Mutating a minibinder against a Deinococcus transcriptional repressor

The target is a transcriptional repressor from Deinococcus, possibly a single domain of it.

Target sequence: MTMVRNTRQRQAVLQALQTTRSHPDAASIHKAVRQDLPSISLGTVYRTLDALVAGGLAVTIERAGQATRYDFRRDDHHHHAVCRSCGAIFDLEVKDAPHLPPSQLPSGFQVADVRLEVHGFCAECQ

Starting binder sequence: VTKEEALRLVEKHKRRFAEAGIKMKWISPENYRHMSAEKIIELEIEDAKNHNFDELIDPTPEQRRRAEELLKENLKELEELLRRARAQ

In silico complex, binder last:
């Protein structure tokens, strides 16, 4: 009921932040979320974004005279590139890593961590 | 109507809930920084009209009924202030 509805609103806002390569303001997030949740109010989006910032999942970007912009906080330390030729391992800063939509996960599966690992050939081995 | 007047009305409305012992999630004041007085009033009217009480924190049935009354009072004052803002 109320808890399930708040969870869906939170996930929709979070997904909108995760899928953008820009630093959107609340109005931009509201527009994107309304495609899935047409009745969501802008006030709810503001409150949800504030909660995501308080929870450490988003950061704000403040500029004088401009609406607050939001950025999704990512963990870049879990991603690596591995050279198949020499075995070198490189840390990746993956800010736009793909996310599996809930429909591609087993029913009721909760994701705790996503680790991207790419395999290829470094500049020294080409 | 000035931005200070609009913000004072918003604070008055928050005080009504606090004095009634009703906890509610409010839009953070920082989000109004870039808005005109008229924009703030319009946002608060939309929020009051579309309230589904998910913003109330652990309300009793009596607190829910009282919150409905307070939102109606808030809305009346917001609509009057909007009329004044648009007349300017």

All structures here are computed, and each effect comes from comparing predicted interfaces, with nothing measured.

Step 1 mutates the binder from D to T at position 54, in a loop, and predicted affinity stays about level. The mutation trades a negative charge for a small, branched hydroxyl side chain. Neither version settles into a reliable position on the target, so there are no contacts to interpret. The starting design remains the template, the design on which the next mutation is made.

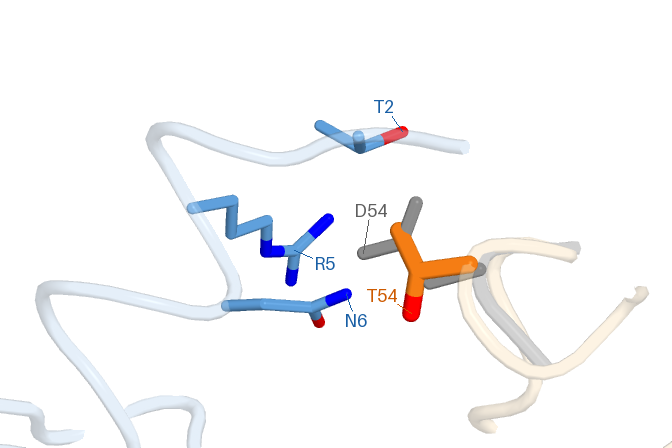
D to T at binder position 54 near target T2, R5 and N6, with the old side chain in gray, the new one in orange and target residues in blue. In every panel, a dashed line is a polar contact in that particular model; the text goes by what most predictions agree on, which may be fewer bonds.

Step 2 combines D to Y at position 47, in the binder's third helix, with D to N at position 54. The pair is predicted to weaken binding. Two negative charges go and a bulky ring arrives, but the placement on the target is still uncertain and contacts cannot explain the loss. Both mutations are dropped.

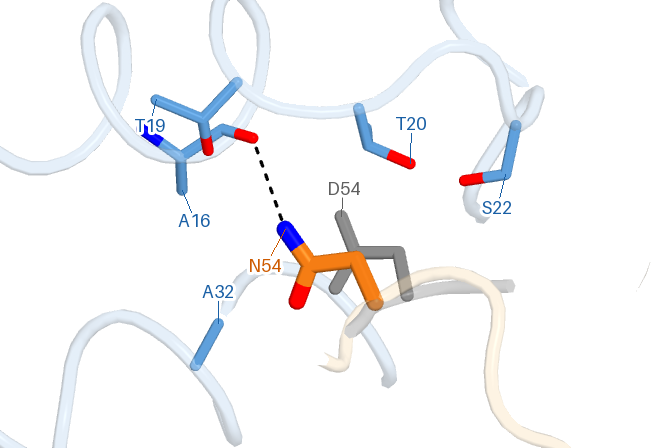
D to N at binder position 54, with the old binder laid onto the new pose and target A16, T19, T20, S22 and A32 drawn.

Step 3 makes D to N at position 54 alone, which is predicted to be harmless. The amide keeps the shape of aspartate without its charge, and the binder still has no dependable pose. This points to the tyrosine at 47 as the likelier cause of the loss in step 2, although both comparisons rest on uncertain structures. The template is unchanged.

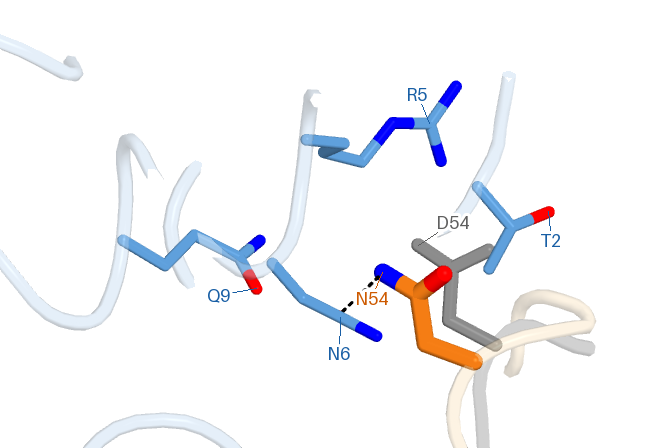
D to N at binder position 54, beside target T2, R5, N6 and Q9.

Step 4 changes N to H at position 31, in the second helix, and the design is predicted to bind more tightly. A defined pose now appears, in which H31 rests against target Y46 and hydrogen-bonds to target D50. Histidine offers a flat ring as well as a hydrogen-bond donor, which plausibly suits a target helix that presents an aromatic residue and an acid one turn apart. This design becomes the template.

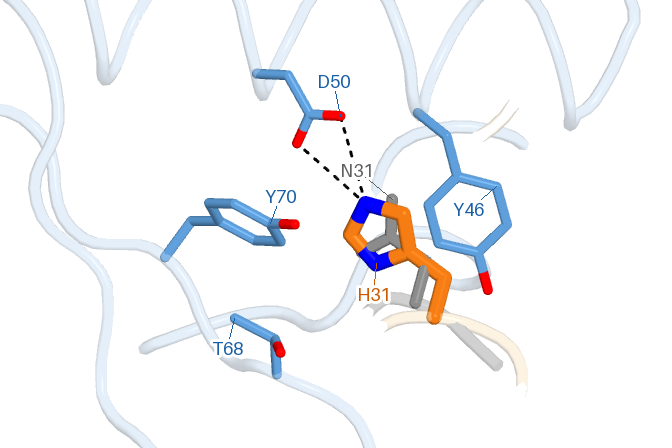
N to H at binder position 31, with target Y46, D50, T68 and Y70.

Step 5 tries D to N at position 54 on the new template, and the prediction is essentially a tie. D54 lies against target N6, whereas N54 only grazes target R5. Elsewhere, binder R33 gains a salt bridge to target E62. These shifts bring no net benefit, and D54 stays.

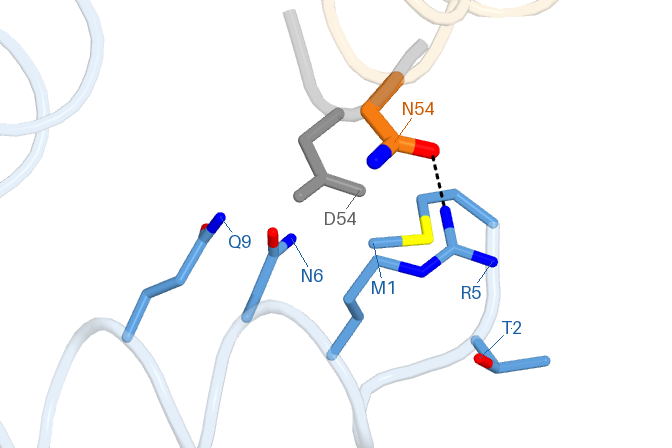
D to N at binder position 54, among target M1, T2, R5, N6 and Q9.

Step 6 changes H to F at loop position 51, and predicted affinity rises sharply. H51 has no consistent contact with the target and F51 only brushes target R47, so direct contact hardly explains the gain. More happens around it. Binder M24 comes to lie against target R47, binder S28 hydrogen-bonds to target D50, and binder E46 hydrogen-bonds to the backbone of target L42. Meanwhile, binder D54 and E55 give up their packing against target N6 and R47, respectively. The larger, more hydrophobic ring may help seat the binder differently. F51 enters the template.

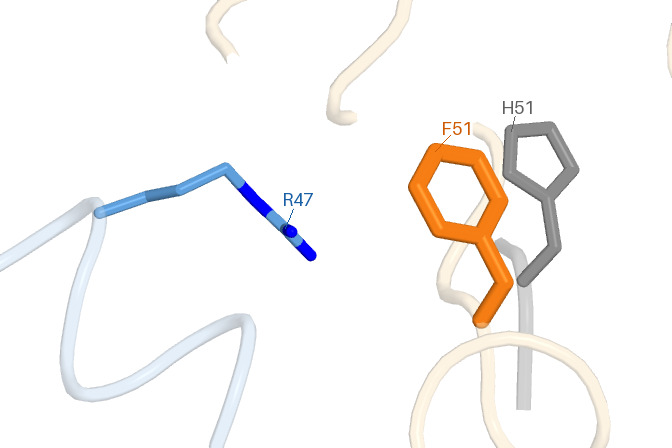
H to F at binder position 51, next to target R47.

Step 7 pairs E to R at position 55 with D to Y at position 58, both in a loop. The design comes out far behind in the prediction. E55 nestles against target T44, hydrogen-bonds to it and forms a salt bridge with target R47. R55 loses these interactions and presses its own positive charge against that arginine, while binder M24 also loses its contact there. Position 58 has no lasting target contact in either form. Charge repulsion is the likely problem, though the two mutations are not separated. Neither is kept.

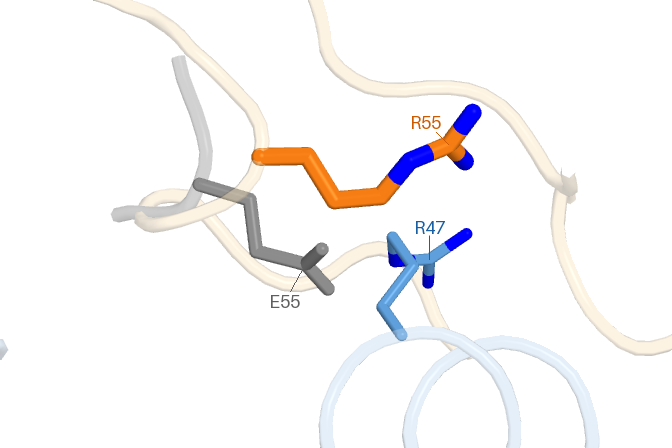
E to R at binder position 55 near target R47, with the old binder laid onto the new pose.

Step 8 changes N to D at loop position 52, with no clear effect on predicted binding. N52 sits against target Q9 and hydrogen-bonds to it, while D52 makes only glancing contact with target R5 and Q9. Binder N50 picks up contact with target S41. Either the bond to Q9 contributes little or the new contact offsets its loss. The template keeps N52.

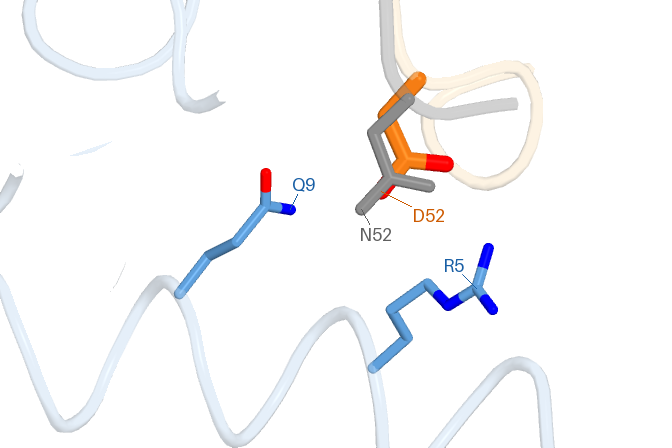
N to D at binder position 52, with target R5 and Q9.

Step 9 changes E to D at position 46, in the third helix, and predicted affinity holds steady. Both acids lie against target S41 and hydrogen-bond to the backbone of target L42, and binder N50 again moves against S41. L42 is at the start of a helix, where exposed backbone NH groups generally welcome a carboxylate. The shorter side chain evidently still reaches, but it offers no advantage and is not adopted.

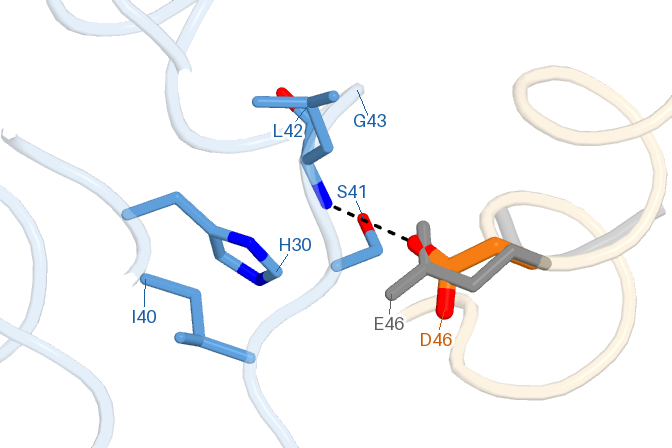
E to D at binder position 46, with target H30, I40, S41, L42 and G43.

Step 10 changes F to M at position 51 and is predicted to weaken binding greatly. The light touch on target R47 disappears, as do the contacts gained in step 6, from binder M24, S28 and E46 to target R47, D50 and L42. Binder E55 returns to packing against R47. Methionine is hydrophobic too, so hydrophobicity alone seems insufficient, and the size and rigidity of the six-membered ring may be what supports the arrangement. F51 stays.

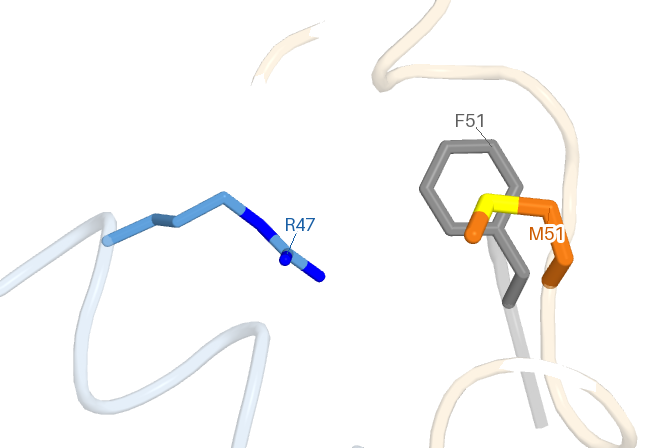
F to M at binder position 51, near target R47.

Step 11 makes E to V at position 55, and predicted affinity falls steeply. V55 touches target R47, but it cannot form the salt bridge or the hydrogen bond to target T44. The surroundings shift as well: binder I27 and the backbone of K25 engage R47, binder M24 and S28 lose their contacts, and binder E30 comes close to the like charge of target E62. A large loss without any added positive charge suggests that the glutamate itself is valuable. The mutation is discarded.

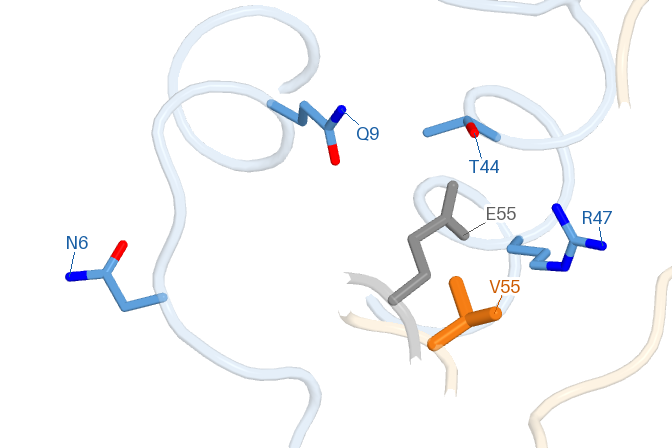
E to V at binder position 55, with target N6, Q9, T44 and R47.

Step 12 changes E to A at position 46, which is predicted to be harmful. A46 scarcely reaches target S41 and has no group to accept the hydrogen bond from the backbone of target L42. The bond between binder S28 and target D50 is also lost. Together with step 9, this suggests that the carboxylate matters more than the exact length of the side chain. E46 is retained.

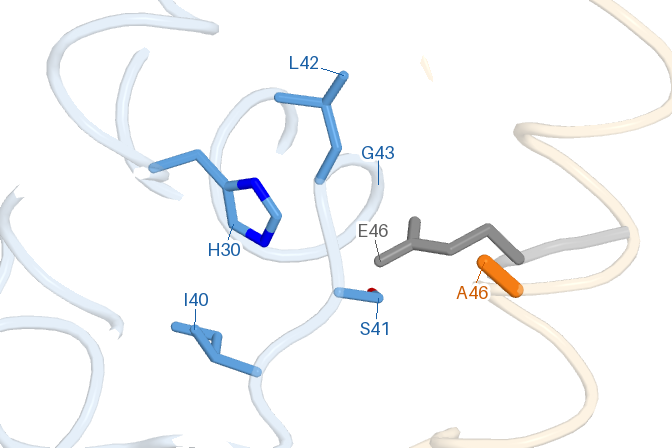
E to A at binder position 46, with target H30, I40, S41, L42 and G43.

Step 13 changes M to E at loop position 24, and the design is predicted to bind much more weakly. M24 lies against target R47. An acid might be expected to pair with that arginine, but E24 makes no persistent target contact, and a new salt bridge from binder R33 to target E62 does not compensate. The charge may be poorly accommodated where a nonpolar chain sat. The template keeps M24.

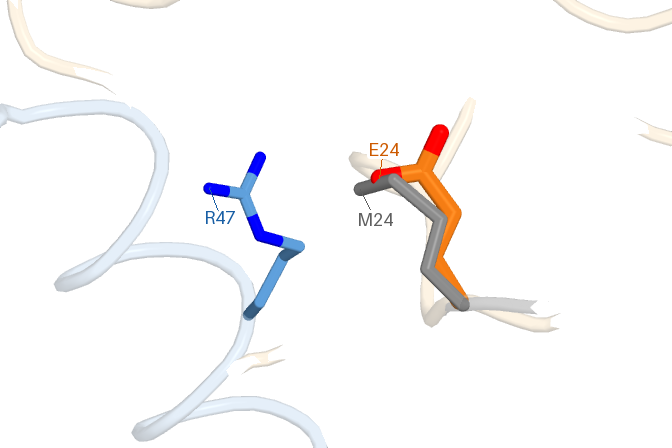
M to E at binder position 24, near target R47.

Step 14 combines E to K at position 30, in the second helix, with F to Y at position 51. The design comes out ahead in the prediction. E30 has no regular partner on the target, whereas K30 forms a salt bridge with target E62. Y51 keeps the six-membered ring and skims target R47 much as F51 does. Binder N50 gains contact with target S41, while binder M24 and S28 lose theirs with target R47 and D50, so those contacts are apparently dispensable. The charge reversal is an appealing explanation, but neither mutation is tested alone and the credit cannot be divided. Both go into the template.

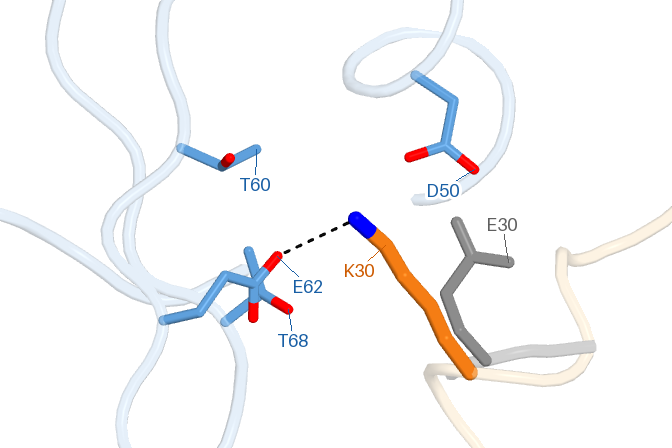
E to K at binder position 30, with target D50, T60, E62 and T68.

Step 15 makes two loop mutations, K to P at position 25 and S to N at position 28. Predicted binding is about the same. K25 grazes target R47 and A51, P25 grazes only R47, and either residue at 28 has just marginal contact with target D50. Binder K30 switches its salt bridge from target E62 to D50, and binder D47 loses its packing against target S41. The lysine seems able to use either acid. The template does not change.

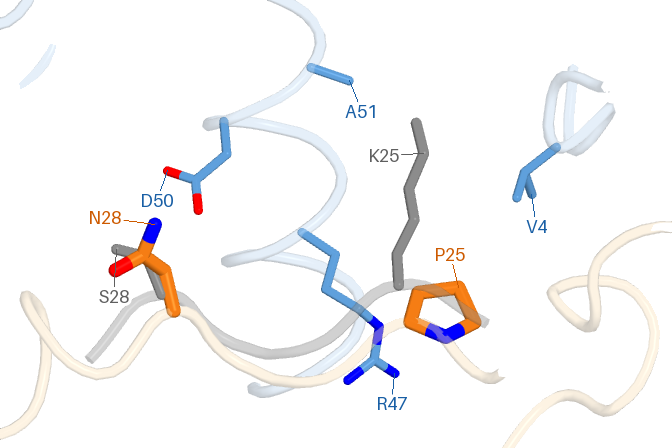
K to P at binder position 25 and S to N at position 28, with target V4, R47, D50 and A51.

Step 16 makes E to D at position 46 on the current template, and the two designs come out level in the prediction. D46 preserves the contact with target S41 and the hydrogen bond to the backbone of target L42. Binder D54 gains packing and a salt bridge with target R5, while binder D47 no longer rests against S41. As in step 9, either acid appears to serve, and E46 stays.

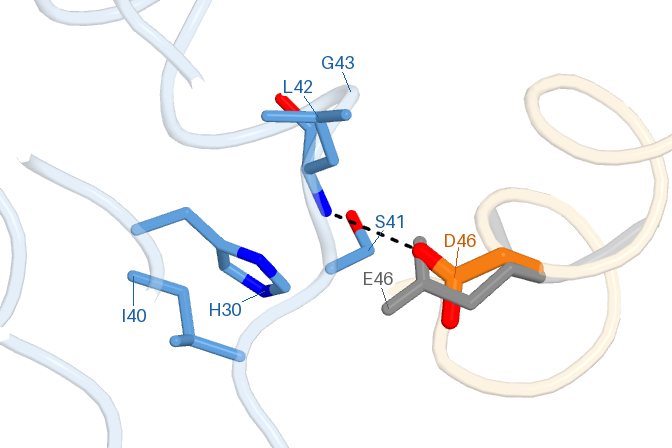
E to D at binder position 46, shown with target H30, I40, S41, L42 and G43.

Step 17 changes K to A at position 3, in the first helix, and is predicted to be neutral. The position lies away from the interface, and neither side chain engages the target. Binder D47 again loses its packing against target S41, a contact that seems to come and go at little cost. The mutation is not carried forward.

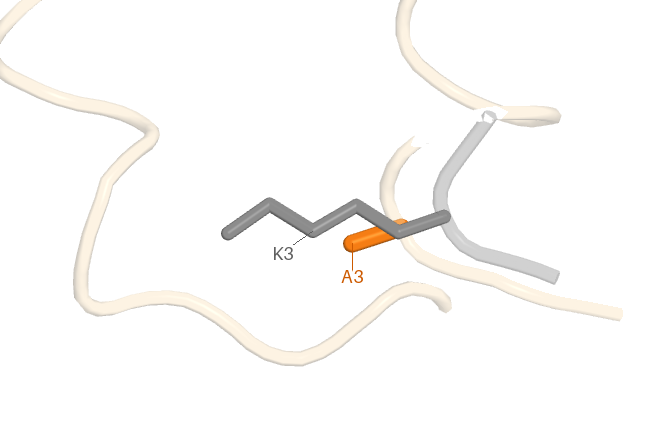
K to A at binder position 3, with no target residue close enough to be drawn.

Step 18 changes E to Y at position 55, and predicted affinity falls. Y55 still hydrogen-bonds to target T44 and lies against target R47, but the salt bridge is gone. Binder E46 and D47 lose their hydrogen bonds to target L42 and S41, and binder K30 moves from target E62 to D50. New hydrogen bonds from the backbone of binder K25 to target R47, and from binder N52 to target R5, do not make up the difference. Keeping the bond to T44 may explain why the loss is milder than with valine, though the templates differ. E55 remains.

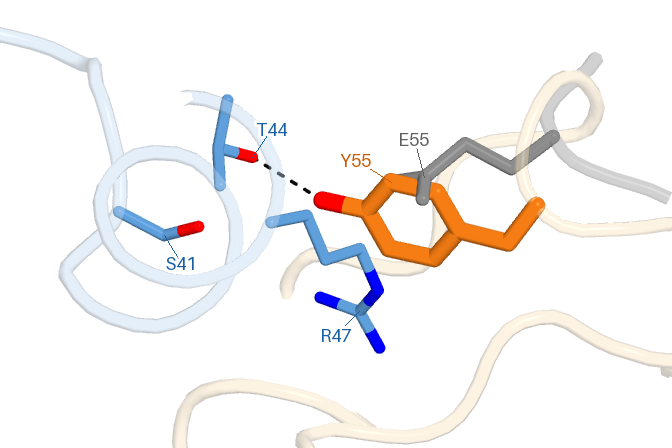
E to Y at binder position 55, with the old binder laid onto the new pose and target S41, T44 and R47 drawn.

The best design overall is the template from step 14, which differs from the start by E to K at position 30, N to H at position 31 and H to Y at position 51. It is predicted to bind far more tightly than the starting design, and its interface is modelled with confidence.

Final binder sequence: VTKEEALRLVEKHKRRFAEAGIKMKWISPKHYRHMSAEKIIELEIEDAKNYNFDELIDPTPEQRRRAEELLKENLKELEELLRRARAQ

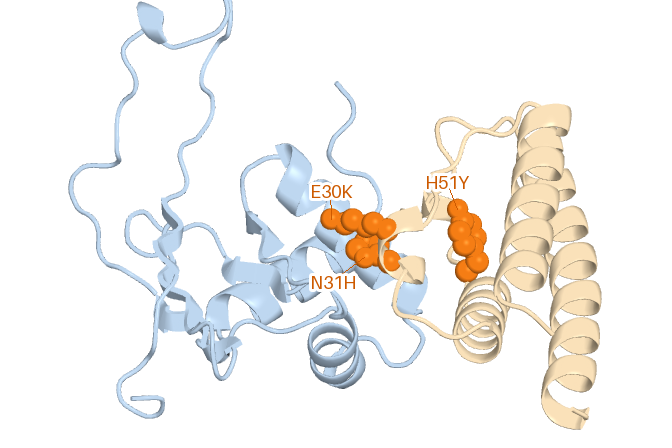
The whole final complex, with the target in pale blue, the binder in pale orange and the side chains that differ from the start as orange spheres.

The predictions favor a binder that covers the target helix running from L42 to A51 and matches the charges on and around it. Target Y46 is the nonpolar center, contacted by binder I27, H31, M35 and L43. Position 31 is well served by histidine, which both lies against that ring and hydrogen-bonds to target D50. At the edges, binder H34 rests against target Q66 and A67, and binder D58 pairs with target R5, though neither is tested alone.

Acids are favored facing target S41 to R47. Glutamate at binder 55 bridges target T44 and R47, and every replacement tried comes out behind. Either glutamate or aspartate at 46 can accept the backbone hydrogen bond from target L42. Binder D47 engages target S41, G43 and R47, and tyrosine there looks unfavorable on weaker evidence. Position 51 favors a six-membered aromatic ring despite its slight contact, and lysine at 30 complements target E62, although its benefit is seen only together with Y51.

The predictions argue against a positive or uncharged side chain at binder 55, alanine at 46, methionine or histidine at 51, and glutamate in place of M24. The mutations tried at binder positions 3, 25, 28, 52 and 54 bring no predicted gain.